Interviewer: The target is the molecular chaperone GrpE from Corynebacterium, possibly just one domain of it.

Target sequence: MRLSDQVRALEEENTRLRAALAAEQDKRRKWQGALNRVEDLIEREKGPHIKDYHAAVERNDYPTGQAAFSSLSALCQALIYIKDARVEARKEASQ

Starting minibinder, 63 residues: GLTPRETAVRTVTDLLRREARRAGIDDESIDAFVAEIREAFETEPFEAVLDRMEDLVVRGAHA

How does the starting design sit?

Designer: Its three helices lie against a helical surface. The first meets the target's Trp31 to Ile42, the second reaches from Trp31 across to Tyr81, and the third covers Phe69 to Ile80 and extends to Lys46, Tyr53 and His54. All structures here are computed, and every effect comes from comparing predicted interfaces, with nothing measured. Each step edits the template, the best design so far.

Interviewer: Step 1 changes the binder's Ser29 to Ile, Glu44 to Ile and Val49 to Leu. Ser29 grazes the target's Lys27 and Trp31, Glu44 hydrogen-bonds to Tyr81, and Val49 rests on Ser73 and Gln77. What happens?

Designer: The variant scores far below the template and has no reliable pose. Isoleucine cannot make Glu44's side-chain hydrogen bond, which may contribute.

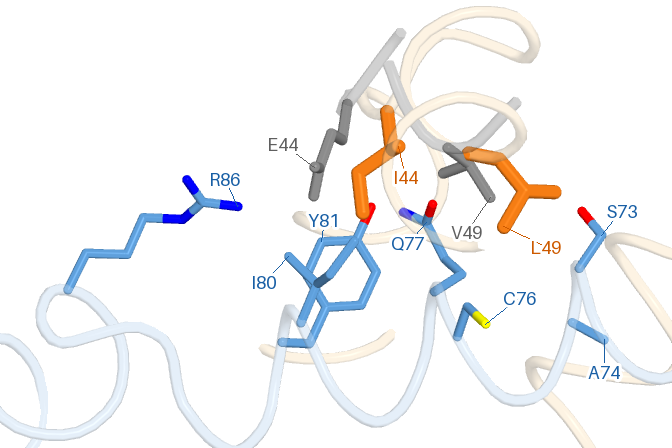
Val49 to Leu and Glu44 to Ile, overlaid on the earlier pose near Ser73, Gln77 and Tyr81, with old side chains gray, new ones orange and target residues blue. These views use one predicted model apiece and draw its polar contacts as dashes; some don't hold up in repeat predictions, and the text doesn't count them.

Interviewer: Step 2 makes Glu19 to Gln, Glu47 to Ser and Val49 to Ile. Glu19 forms a salt bridge with the target's Arg37 and touches Ala34, Val38 and Leu41; Glu47 has no steady partner.

Designer: That is expected to hurt badly, and the model cannot place the binder confidently. Glutamine keeps glutamate's shape without its charge, so the salt bridge is a suspect.

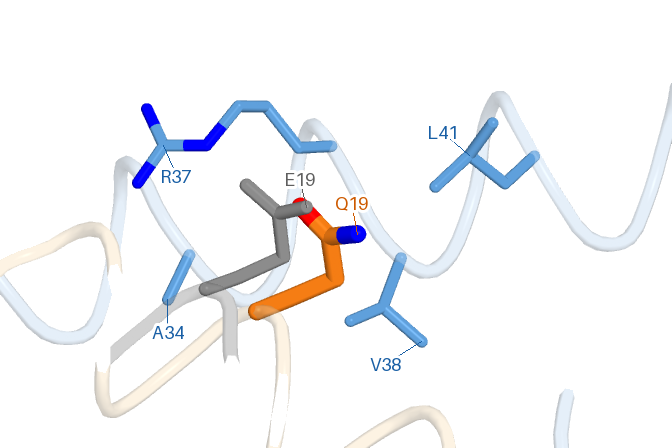
Glu19 to Gln beside the target's Ala34, Arg37, Val38 and Leu41.

Interviewer: Step 3 has Ile30 to Arg, Glu36 to Met and Met53 to Ile. Ile30 brushes the target's Trp31, Glu36 lacks a lasting contact, and Met53 lies against Phe69, Leu72, Ser73 and Cys76.

Designer: By the model, it is much less likely to bind. With no trustworthy pose, there are no contacts to explain why.

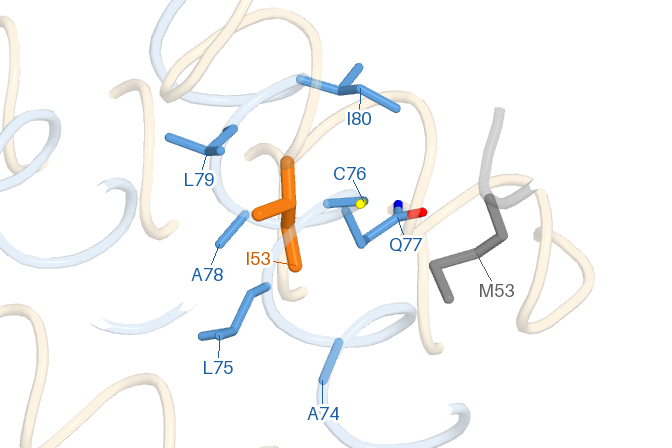
Met53 to Ile, overlaid on the earlier pose near the target's Cys76, Gln77 and Ile80.

Interviewer: What about step 4, Leu16 to Phe and Glu44 to Lys? Leu16 leans on the target's Trp31, and Glu44 has its bond to Tyr81.

Designer: The pair is expected to reduce affinity sharply, leaving the placement uncertain. The larger ring might crowd Trp31, or the reversed charge might be unwelcome.

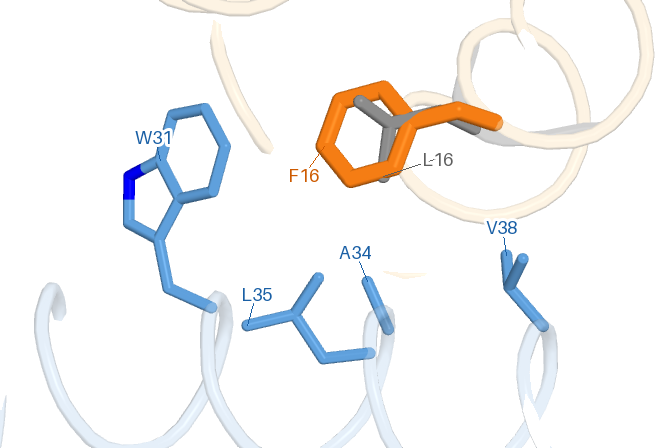
Leu16 to Phe among the target's Trp31, Ala34, Leu35 and Val38.

Interviewer: Step 5 combines Arg18 to Lys, Ser29 to Leu and Glu44 to Arg. Arg18 only skims the target's Leu41; the others touch as before.

Designer: It scores far below the template, without a settled pose. Every loss of the acid at 44 has gone with a steep drop, though always alongside other edits.

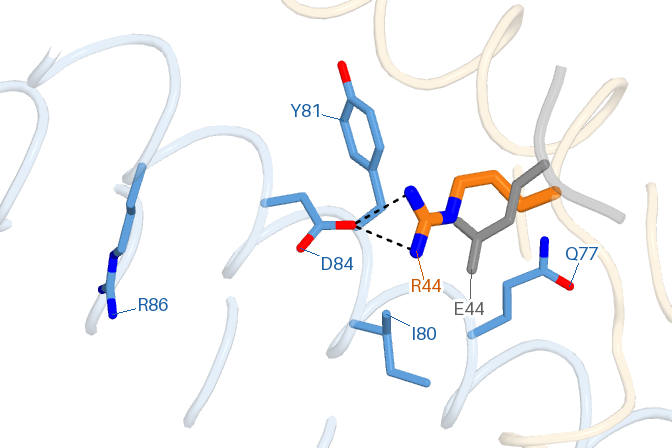
Glu44 to Arg near the target's Gln77, Ile80 and Tyr81.

Interviewer: Step 6 is Glu6 to Gln, Glu19 to Gln and Gly60 to Ala. Glu6 has no regular partner, Glu19 pairs with the target's Arg37, and Gly60 grazes Ile50.

Designer: These are expected to hurt greatly, and no dependable pose emerges. The other residues contribute little contact, which points toward Glu19.

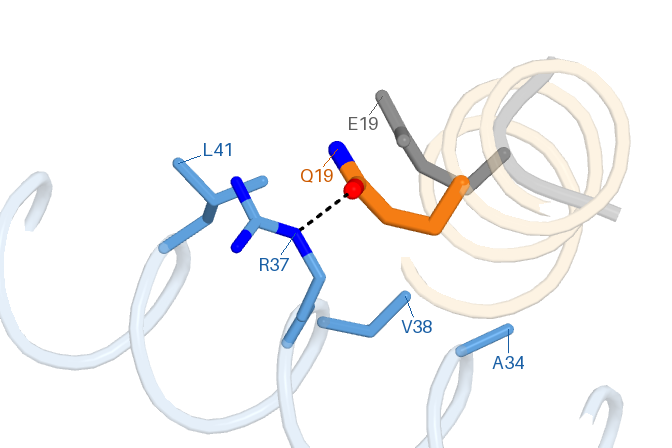
Glu19 to Gln next to the target's Arg37, Val38 and Leu41.

Interviewer: In step 7, Glu19 to Gln comes with Leu15 to Ile and Arg59 to Glu. Leu15 sits on the target's Leu41, while Arg59 touches nothing consistently.

Designer: Binding is much less likely, by the model, and the pose is unresolved. A neutral residue facing Arg37 is the recurring feature.

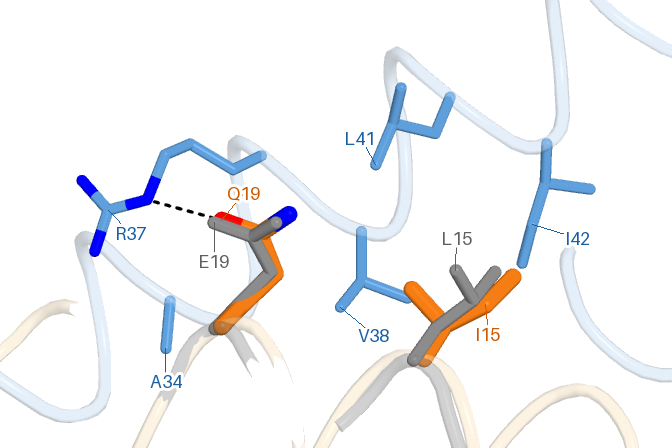
Glu19 to Gln and Leu15 to Ile by the target's Arg37, Leu41 and Ile42.

Interviewer: Step 8 makes Arg5 to Phe and Leu56 to Ala. Arg5 just reaches the target's Gln77, and Leu56 lies against Lys46 and Cys76.

Designer: This is expected to enhance affinity greatly, and it becomes the template. Phe5 spreads over Ser70, Ser73, Ala74 and Gln77, and the binder's Pro4 gains a backbone hydrogen bond to Ser71. Ala56 only brushes Lys46 and Ile50. A flat ring plausibly covers those small residues better than a mobile, charged arginine, though neither edit is isolated.

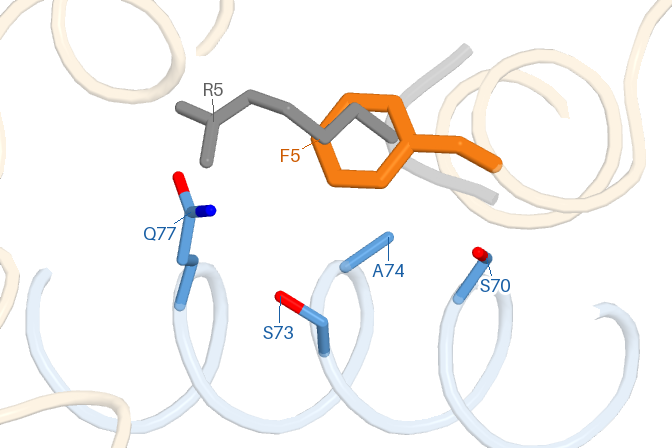
Arg5 to Phe by the target's Ser70, Ser73, Ala74 and Gln77, with the old binder overlaid on the new pose.

Interviewer: Step 9 brings Ala20 to Tyr and Gly60 to Asn. Ala20 touches the target's Trp31; Gly60 now has no steady contact.

Designer: It scores far below the new template and cannot be placed reliably. A rigid ring may fit poorly beside Trp31, but Asn60 could also be responsible.

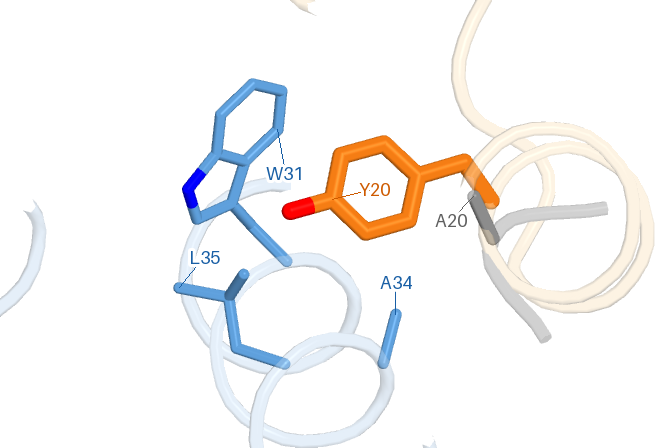
Ala20 to Tyr beside the target's Trp31, Ala34 and Leu35.

Interviewer: And step 10, Pro4 to Ala with Ile25 to Asn? Pro4 meets the target's Ala67 and Ser71, and Ile25, in a loop, covers Lys30 and Trp31.

Designer: They are expected to hurt severely, with no convincing pose. Asparagine is probably a poor cover for tryptophan, and losing proline may loosen the start of the first helix.

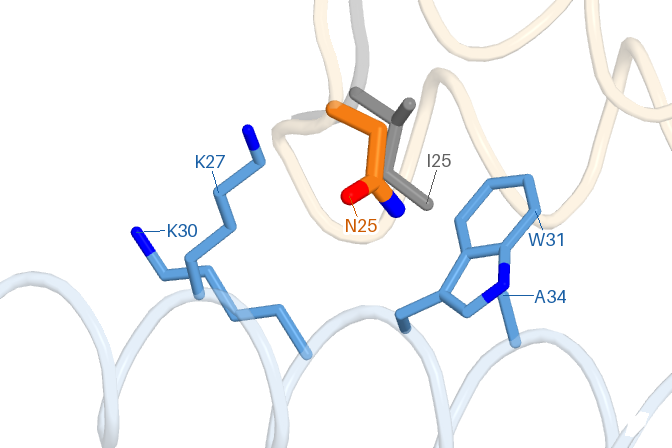
Ile25 to Asn near the target's Lys27, Lys30 and Trp31.

Interviewer: Step 11 has Glu36 to Arg, Phe41 to Ile and Glu44 to Asp. In this template, Glu36 hydrogen-bonds to the target's Tyr81, Phe41 contacts Ala74, Gln77 and Ala78, and Glu44 merely grazes Gln77 and Ile80.

Designer: The set is expected to help and is carried forward. Arg36 keeps a bond to Tyr81, Ile41 retains Gln77 and Ala78, and Asp44 settles against Gln77. The binder's Ile37 gains Ala78 and Ile82, while Phe5 loses Gln77. Smaller side chains at 41 and 44 may let the second helix seat better.

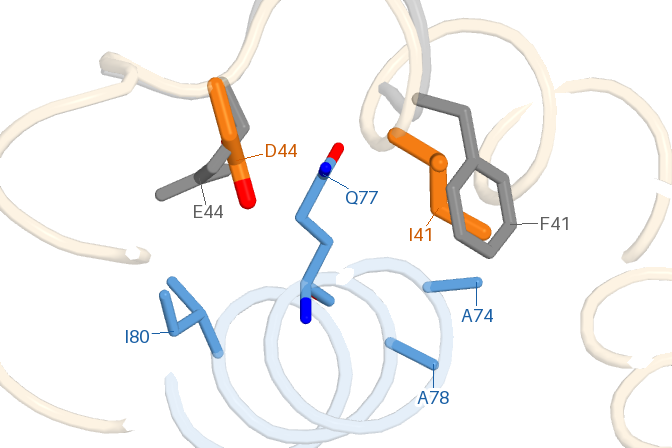
Phe41 to Ile and Glu44 to Asp by the target's Ala74, Gln77, Ala78 and Ile80.

Interviewer: Step 12 makes Phe5 to Tyr, Glu19 to Phe and Met53 to Phe. Phe5 covers the target's Ser70, Ser73 and Ala74, Glu19 pairs with Arg37, and Met53 contacts Phe69, Leu72, Ser73 and Cys76.

Designer: By the model, this is far less likely to bind. Phe19 touches Arg37 without a salt bridge, and Phe53 loses Cys76. Tyr5 moves to Gln77 and Tyr81, while Pro4 leaves Ala67 and Ser71. The first helix seems to slip from its seat.

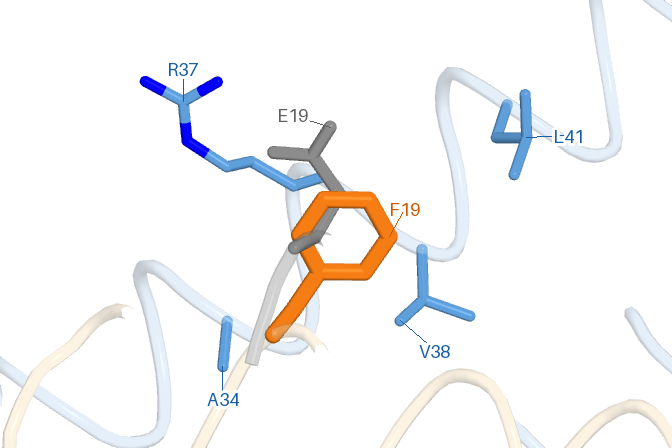
Glu19 to Phe against the target's Ala34, Arg37 and Val38.

Interviewer: Step 13 is Ala56 to Leu and Ala61 to Arg. Ala56 skims the target's Lys46 and Ile50, and Ala61 skims His54.

Designer: It scores about level, so the template stays. Leu56 makes only glancing contacts, now including Cys76, and Arg61 finds no steady partner. Since restoring leucine changes little here, Phe5 probably drove the gain in step 8.

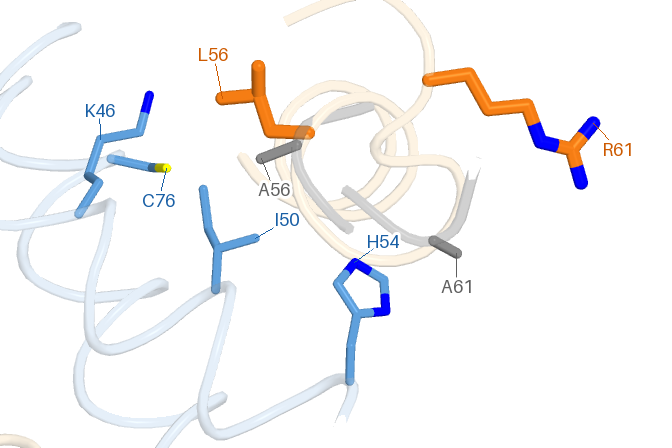
Ala56 to Leu and Ala61 to Arg near the target's Lys46, Ile50, His54 and Cys76.

Interviewer: Step 14 combines Leu15 to Gln, Glu19 to Gln and Arg36 to Glu. Their target partners include Leu41, Arg37 and Tyr81, respectively.

Designer: Affinity is expected to fall steeply. Yet Gln15 still touches Leu41, Glu36 bonds to Tyr81, and Gln19 hydrogen-bonds to Arg37. A neutral bond apparently cannot replace the charge pair, and a polar residue on Leu41 may add to the cost.

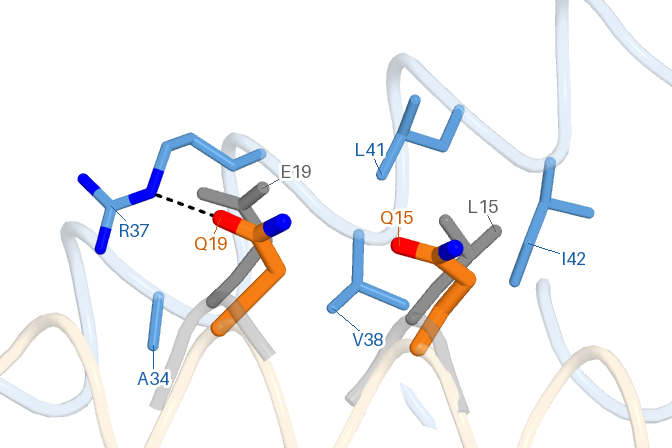
Glu19 to Gln and Leu15 to Gln beside the target's Arg37, Val38 and Leu41.

Interviewer: Step 15 has Leu15 to Phe, Glu19 to Arg and Arg52 to Ser. Leu15 and Glu19 share the target's Leu41, and Arg52 lies along Ile80.

Designer: The variant scores far below the template and lacks a credible pose. Arg19 would put a positive charge by Arg37, likely turning attraction into repulsion.

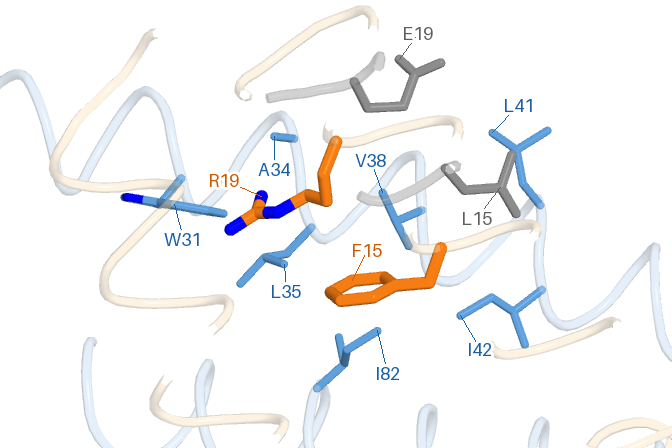
Glu19 to Arg and Leu15 to Phe, overlaid on the earlier pose near the target's Trp31, Val38 and Leu41.

Interviewer: Step 16 makes Ala20 to Met, Glu39 to Asp and Val49 to Gln. Ala20 meets the target's Trp31, Glu39 has no stable partner, and Val49 touches Ser73 and Gln77.

Designer: It is more likely to bind, by the model, and becomes the template. Met20 stays on Trp31, Gln49 keeps only Gln77, and Asp39 remains unengaged. The second helix rearranges its contacts: Ser29 gains Trp31, Arg36 gains Ala85 and Ile41 gains Tyr81, while some others lapse. Flexible methionine may mold to Trp31 where tyrosine could not, and glutamine may suit the polar Gln77, but the credit cannot be divided.

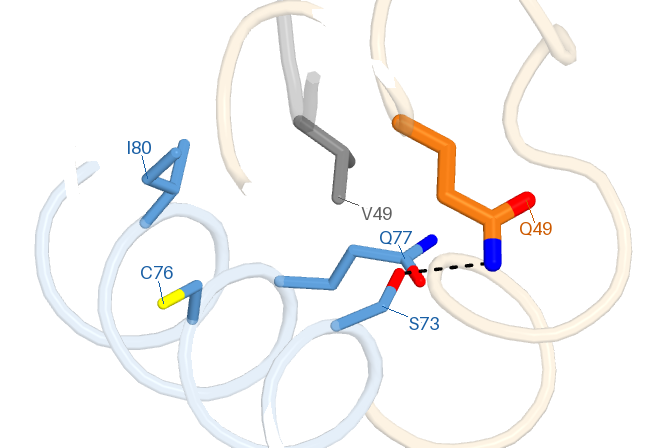
Val49 to Gln near the target's Ser73, Cys76, Gln77 and Ile80.

Interviewer: Step 17 is Phe5 to Ser, Ile25 to Leu and Ala40 to Val. Phe5 rests on the target's Ser70 and Ala74, Ile25 on Lys30 and Trp31, and Ala40 on Tyr81.

Designer: A large loss of affinity is expected. Ser5 scarcely reaches the surface the ring covered, which seems the likeliest cause. Leu25 keeps its partners and Val40 adds Gln77, although the three contacts gained in step 16 disappear.

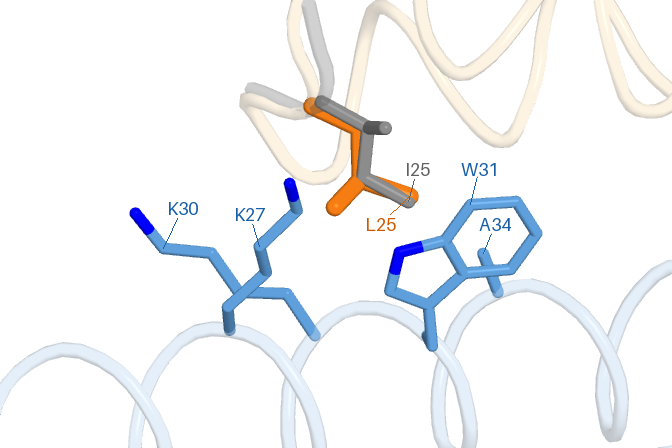
Ile25 to Leu by the target's Lys30, Trp31 and Ala34.

Interviewer: Step 18 pairs Ile41 to Leu with Met53 to Asn. Ile41 contacts the target's Gln77, Ala78 and Tyr81, with a backbone hydrogen bond to Gln77, and Met53 touches Phe69 and Leu72.

Designer: The predicted affinity is essentially unchanged, and the template stands. Leu41 keeps the packing without that bond. Asn53 trades its nonpolar contacts for a hydrogen bond to Ser73's backbone, and Gly60 gains one to His54, perhaps offsetting the losses.

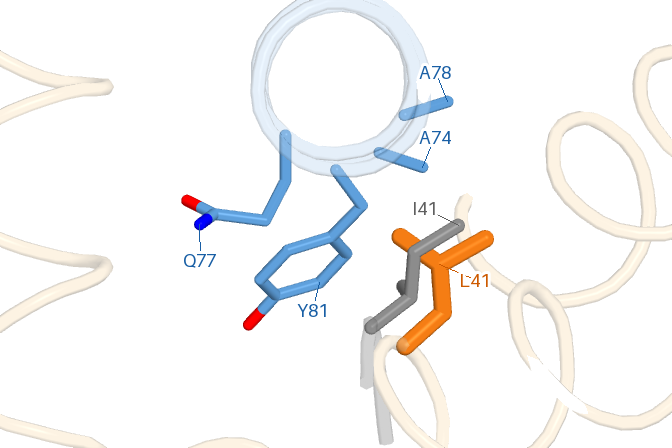
Ile41 to Leu among the target's Ala74, Gln77, Ala78 and Tyr81.

Interviewer: Which design is best overall?

Designer: The one from step 16, which scores far above the start and has a confidently predicted interface. It carries Arg5 to Phe, Ala20 to Met, Glu36 to Arg, Glu39 to Asp, Phe41 to Ile, Glu44 to Asp, Val49 to Gln and Leu56 to Ala.

Final sequence: GLTPFETAVRTVTDLLRREMRRAGIDDESIDAFVARIRDAIETDPFEAQLDRMEDAVVRGAHA

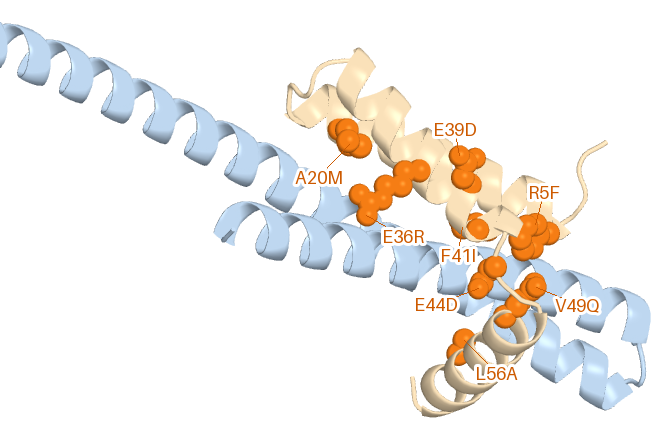
The final complex, with the target pale blue, the binder pale orange and side chains that differ from the start as orange spheres.

Interviewer: What does this target want from a binder?

Designer: The predictions favor glutamate at binder position 19, facing the target's Arg37, and phenylalanine at 5, over Ser70 and Ala74, with Pro4 beside it. They favor nonpolar side chains elsewhere along that face: Val12, Leu15 and Leu16 against the stretch from Val38 to Ile42, and Met20, Ile25 and Phe33 around Trp31. Near Gln77 and Tyr81, they favor isoleucine or leucine at 41 and an acid at 44, where aspartate ends up hydrogen-bonding to both. Positions 53, 56 and 61 appear to allow some variation.

Edits always came in groups, so these preferences are inferences. The predictions argue most consistently against removing the charge at 19, and more tentatively against serine or tyrosine at 5, aromatic rings at 16 or 20, and basic or nonpolar residues at 44.